# Reshaping a minibinder against a DUF1330 protein

Our target was a DUF1330 domain-containing protein from Actinomycetes, or possibly one domain of it: MAVDPRGADLARLTEEDPGGPVVMLNLLRFAPDGRSSYEEYSRRAAAFLKRYGGELLYAGDGGTPLVAEDGQAWDAVLLVRYPDRAAFSRMVADPEYQEITGLRSRALAEAVLQPTSPWSPVVNGDHEVRTVSASCEPDHQ

Our starting point was a 94-residue minibinder: MTKLDRKYGKIAAKAFTELSNDFLNGIDEKTFKKKYKEAYKLAKKVEGNRELFDAFIDGFLYLILSFKRGDNKDPDVEKQLKKIIKKLERIIAQ

Folding the sequences together gives this model.
């Protein structure tokens, strides 16, 4: 199963860019003993998130889903926001970041990395937040 | 585009093209990583030109991920790298 993006998939990320912030949904299934490798990757990746304007919005343990088809259970879920899709691409292209990607790849048996475009944010249209708040307002607590 | 962006864009595009050709002909990982870092550093000099720098980033991503898969003998990969190089040259010539 693929756990890393391919070049063609990243080219499509740019071609399909609607503009504005991107929130990357990470759905992770760990390889055996992979949690510690992912935690180490996460510690090292924090500097790159800061460098490219990325922000961890949410990270949590998964488990047995309430509603799902077979194979749709995940050990962890993360949401990471970047200012735009280009910022994500620049981080991934950074040769220093590429030095730590092995920690992520070895940690995971399966992953989904899904770009999403946030619905209209509170910042620019307070009224729109109420109609879509169930899906768009992750916050630091 | 500034005169400096065009100058460094040409230098970076040459480095990217050379690395792409090295990859297509077969290159060891140590040499690839060294040349990738060098070409990337050159492209960073034009990061103020969003169109050009984003085109470089797309190219670098395609190249490094193709290298990781070992796709150097895939004719579709060669075709795509040539497209990327032509796009870089077109933007630089604007």

Let's begin with the site. The binder's third helix lay across the target's N-terminal stretch, from R6 to T14, and a second stretch from D84 to T101. Alongside it, the binder's second helix covered the turn at target A93, D94 and P95.

Every structure and binding outcome here was computed, and none was measured. Each mutant was made from the best design so far, which I'll call the working design, and compared with it.

## I57S

Binder I57, in the third helix, rested against target S89, R90 and A93. Taken alone, the serine mutant was predicted to bind more tightly than the starting design, and it became the working design.

S57 gave up A93, and binder L61 and L65 shed some contacts. However, binder D54 reached target A86, while binder D58 gained a salt bridge to R85 and a hydrogen bond to S89. A smaller side chain probably let the helix settle differently.

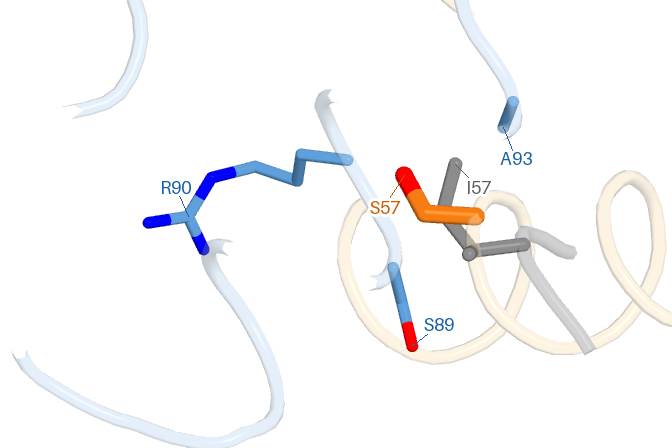
I57S, with the old side chain in gray, the new one in orange, and target S89, R90 and A93 in blue. The close-ups each come from a single predicted structure, whose polar contacts are dashed; only those that persist from model to model count as bonds in the text.

## F53Y

One turn earlier, binder F53 lay against target R90. On its own, the replacement with tyrosine appeared to disfavor predicted binding strongly.

The ring still met R90, while binder D58 traded its bridge to target R85 for a hydrogen bond to T14. That hardly explained so large a loss. Perhaps the added hydroxyl was poorly accommodated.

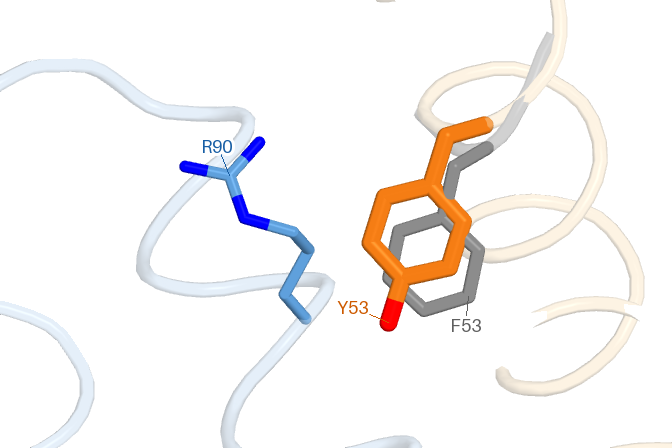
F53Y beside target R90.

## I64Y

Farther along the third helix, binder I64 touched target Q98. Modelled binding strength for the tyrosine mutant seemed level with the working design, so isoleucine stayed.

Y64 kept Q98 and hydrogen-bonded to target T101, and binder Y36 also reached Q98. But binder K68 abandoned Q98 and T101 for a salt bridge with target D4, so gains and losses may have cancelled.

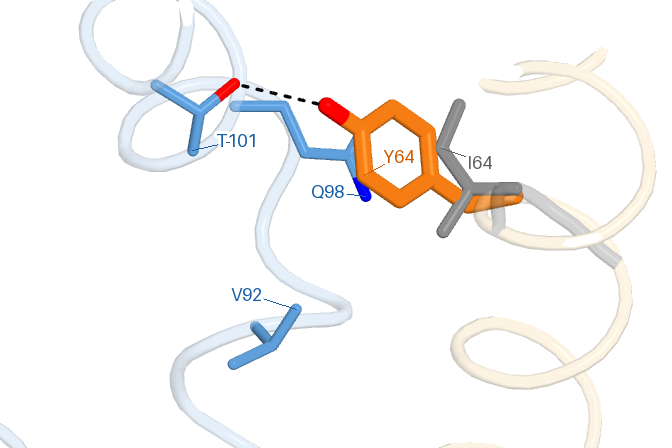
I64Y with target V92, Q98 and T101.

## F53L

Back at binder F53, the ring against target R90 was exchanged for leucine. When binding was computed, the result was a large loss relative to the working design.

L53 made no lasting contact, binder D54 left target A86, and binder D58 lost its bridge to R85. A flat ring can lie along an arginine, and a shorter, branched side chain apparently could not substitute.

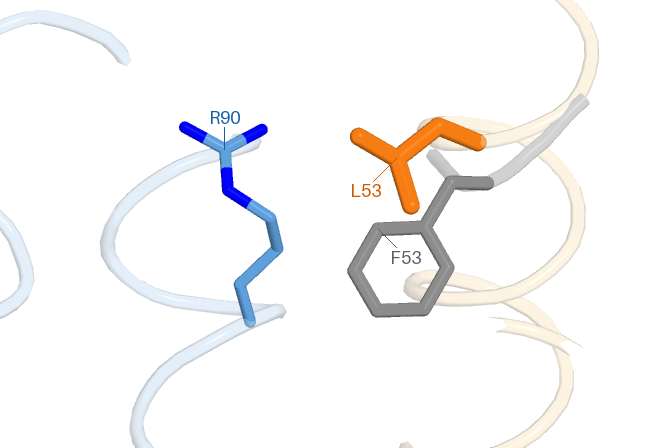
F53L beside target R90.

## Y40N

In the second helix, binder Y40 covered target A93, D94 and P95. The asparagine mutant was predicted to bind less tightly than the working design.

N40 reached only P95. My reading is that a small amide covered this turn less well than a ring did.

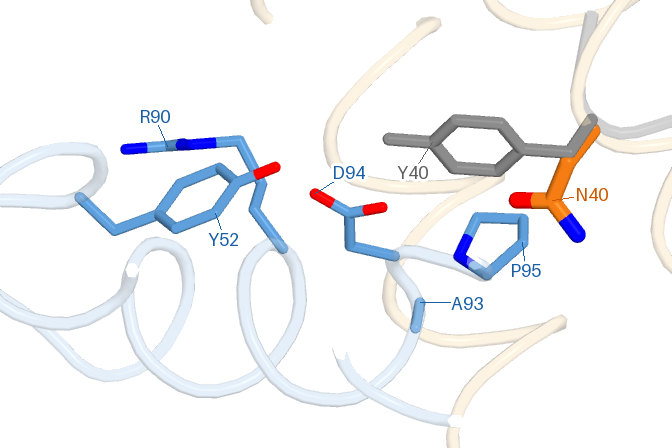
Y40N with target A93, D94 and P95.

## D58A

Binder D58, midway along the third helix, formed a salt bridge with target R85 and a hydrogen bond with S89. Taken on its own, the alanine replacement appeared to disfavor binding in the model.

A58 only grazed target T14, and binder R50 lost its bridge to target D84. Alanine probably removed the polar contacts without offering enough surface in return.

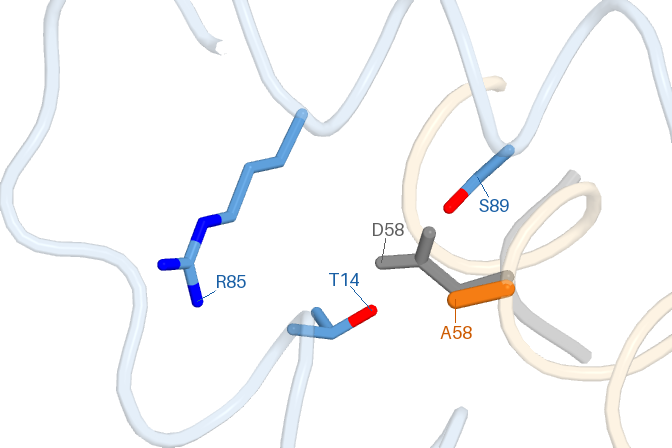
D58A with target T14, R85 and S89.

## K37S

Binder K37, in the second helix, leaned on target P95 and paired with E99. With serine there, predicted binding seemed weaker than for the working design.

S37 merely brushed P95, and the bridge from binder R50 to target D84 also went. Lysine likely suited this spot because its long chain could cover the proline while carrying a positive charge to the glutamate.

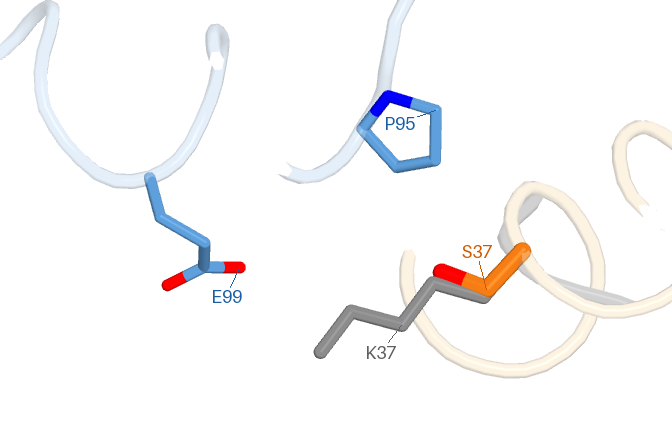
K37S with target P95 and E99.

## L65Y

Binder L65, in the third helix, sat against target P5 and L10. For the tyrosine mutant, the computed result was a gain in binding, and it joined S57 in the working design.

Y65 kept those neighbors, added target D4 and V92, and hydrogen-bonded to Q98, although binder S57 slipped off target S89. A side chain with a polar tip may have suited this mixed surface better than leucine, but no particular contact could be given the credit.

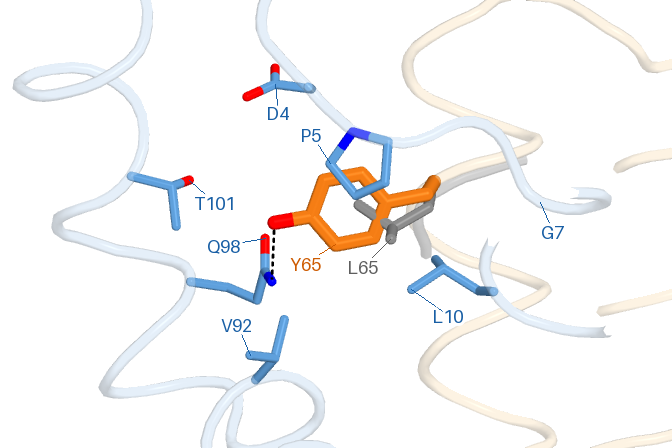
L65Y among target D4, P5, L10, V92 and Q98.

## D71E

Binder D71, in the loop after the third helix, had no stable partner on the target. The glutamate mutant was expected to bind about as tightly as the working design and was not kept.

E71 just skimmed target R6 and G7. Extra reach with the same charge apparently added little.

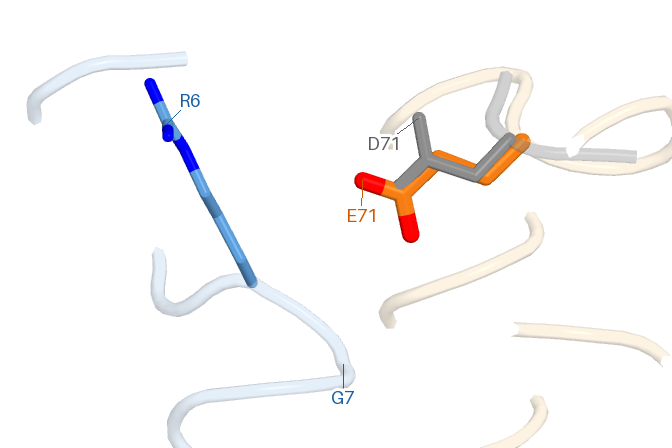
D71E near target R6 and G7.

## Y40H

By now binder Y40 rested on target D94 and P95. Taken on its own, the histidine replacement appeared neutral for predicted binding, and tyrosine remained.

H40 touched only P95, just as asparagine had, so the contacts did not explain their different outcomes. Aromatic rings often sit well against proline, and histidine may have preserved that fit.

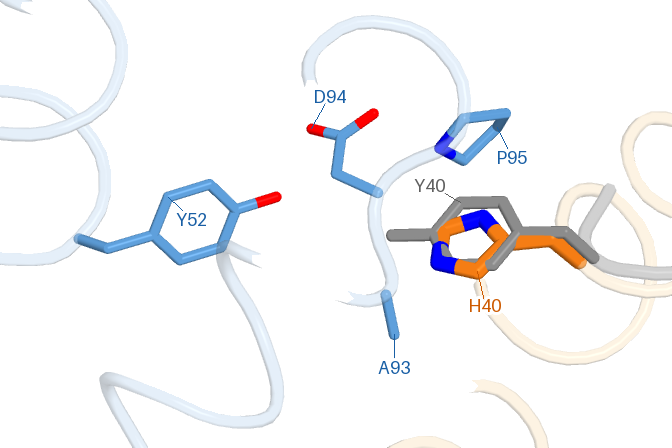
Y40H with target A93, D94 and P95.

## R50P

Early in the third helix, binder R50 bridged to target D84 but also sat near the positive charge of target R90. Computed binding for the proline mutant seemed level with the working design, which stayed as it was.

P50 had no persistent target contact. Losing an attraction and a repulsion together may have evened out, and proline is often tolerated near the start of a helix.

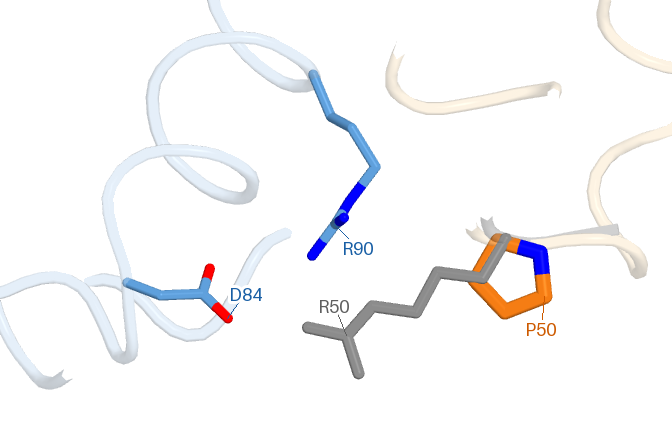
R50P with target D84 and R90.

## Y36M

Binder Y36, in the second helix, hydrogen-bonded to the backbone of target A93 and lay against P95. With methionine there, the binding prediction was a loss relative to the working design.

M36 made only glancing contact with A93. It probably fell short because it offered neither a hydroxyl for the backbone nor a ring for the proline.

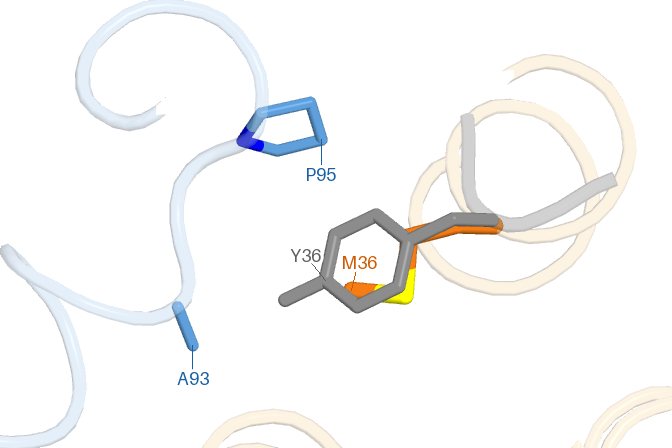
Y36M with target A93 and P95.

## R50H, L61Y and R69Y

Here three replacements came together in the third helix. Binder R50 had paired with target D84, L61 had nestled among target L10, S89 and V92, and R69 had lain against target R6. The combined mutant was predicted to bind about as tightly as the working design and was set aside.

H50 lost touch with the target. Y61 kept leucine's neighbors and added hydrogen bonds to target T14, S89 and the L10 backbone, while Y69 spread over the target's N-terminus, bonding to the backbone of M1 and D4. Those bonds may only have repaid the cost of displacing water, though the individual effects could not be separated.

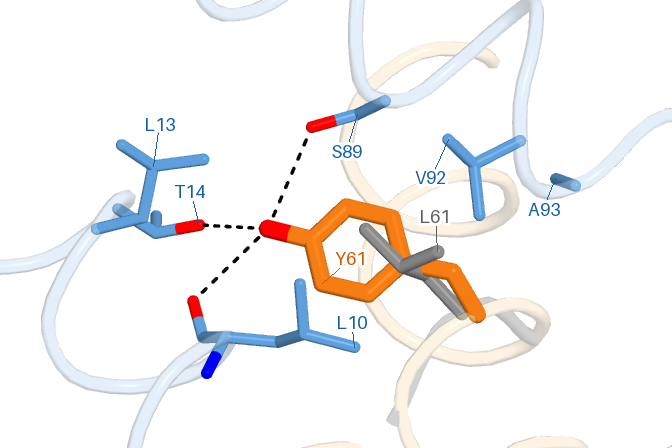
L61Y among target L10, T14, S89 and V92.

## Y65Q

Binder Y65 touched target D4, P5, L10 and V92 and hydrogen-bonded to Q98. By itself, the glutamine replacement appeared neutral for modelled binding, so tyrosine stayed.

Q65 touched only P5 and L10, as leucine had. Binder S57 regained target S89, and binder R69's charge no longer crowded target R6. Tyrosine's extra contacts thus looked dispensable, and the polarity it shared with glutamine may have mattered more.

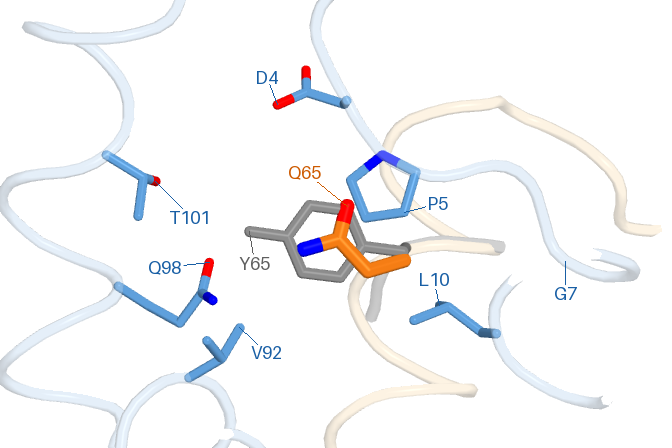
Y65Q among target D4, P5, L10, V92 and Q98.

## Y62L, I64L and K68Y

In the third helix, binder Y62 covered target G7 and A11, I64 touched target Q98, and K68 hydrogen-bonded to target Q98 and T101. With all three replaced, predicted binding seemed far weaker than for the working design.

L62 kept only G7, L64 still met Q98, and Y68 found no regular partner. Binder Y65 also lost its bond to Q98, and new contacts from binder S57 and R69 did not compensate. I suspect the lost hydrogen bonds and the uncovered A11, but no replacement here was tested alone.

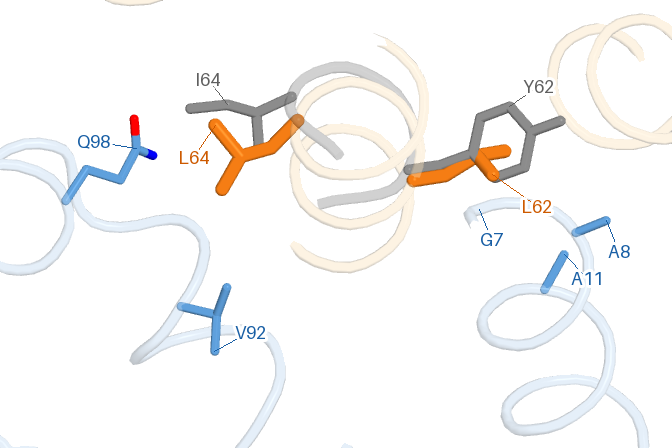
Y62L and I64L with target G7, A11 and Q98.

## L61V

Binder L61 occupied the largely hydrophobic patch at target L10, S89 and V92. For the valine mutant, computed binding came out on a par with the working design, and leucine was retained.

V61 reached the same residues plus target A93, suggesting that the patch accepted more than one nonpolar shape.

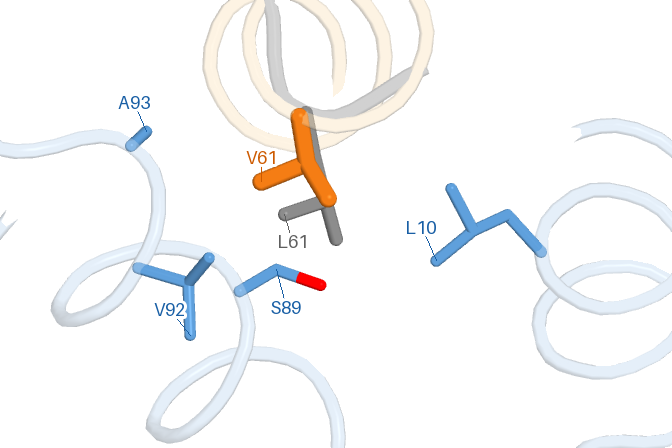
L61V among target L10, S89, V92 and A93.

## D58I

At this stage, binder D58 hydrogen-bonded to target T14 and S89. Taken alone, the isoleucine mutant was predicted to bind about as tightly as the working design, so aspartate stayed.

I58 lost those bonds but rested against T14. Since alanine had hardly reached that threonine, the larger side chain may have made up in packing what it gave up in polar contacts.

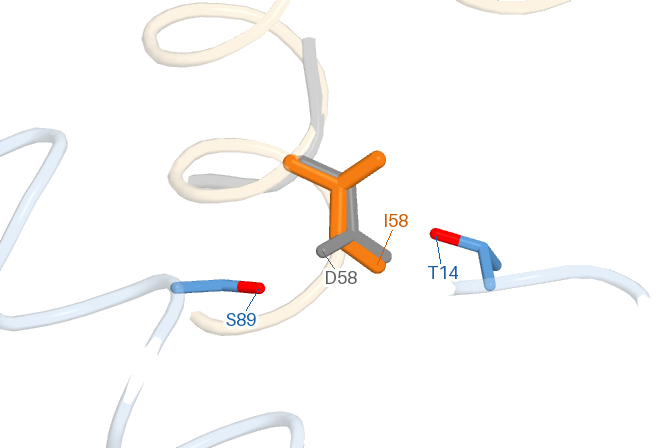
D58I with target T14 and S89.

## D28S, R69A and Q80E

Binder D28 sat in a loop with no lasting target contact, R69 lay against the like-charged target R6, and Q80, in the fourth helix, touched target A11. Together, the three replacements appeared to favor predicted binding, and all entered the working design.

S28 stayed off the target, A69 only brushed R6, and E80 scarcely met A11. Meanwhile, binder D71 formed a salt bridge with R6. Trading repulsion for attraction was a plausible cause, but the gain belonged to the set.

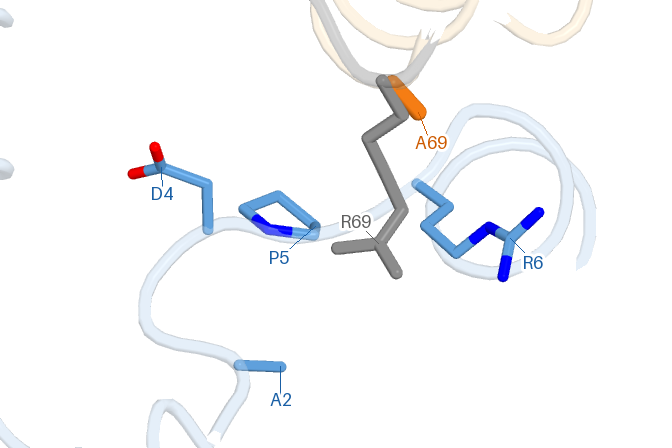
R69A with target D4, P5 and R6.

## The design with D28S, I57S, L65Y, R69A and Q80E

That last mutant was the best overall. It was predicted to bind far better than the start, and its interface was modelled with confidence.

Here is its sequence: MTKLDRKYGKIAAKAFTELSNDFLNGISEKTFKKKYKEAYKLAKKVEGNRELFDAFSDGFLYLIYSFKAGDNKDPDVEKELKKIIKKLERIIAQ

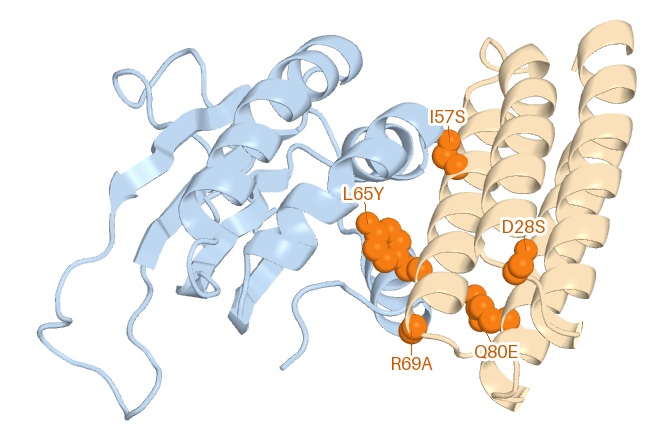
The final complex, with the target in pale blue, the binder in pale orange, and side chains that differ from the start as orange spheres.

So what did this target want? At target R90, the predictions favored phenylalanine at binder position 53, with tyrosine and leucine both costly, and a small serine over isoleucine at 57. Binder D54 also paired with R90 but was never varied. Around target P95, they favored binder Y36, a long, positive lysine at 37 and a ring at 40. They argued against methionine at 36 and short polar side chains at 37 or 40.

The middle of the binder's third helix was more forgiving. Position 58 accepted aspartate or isoleucine but suffered with alanine, 61 took leucine or valine, and 65 did best with tyrosine or glutamine.

Finally, on the less direct evidence of combined replacements, the predictions favored keeping binder Y62 over target G7 and A11 and binder K68 beside target Q98 and T101. Near target R6, they favored offering an acidic partner and avoiding a positive charge.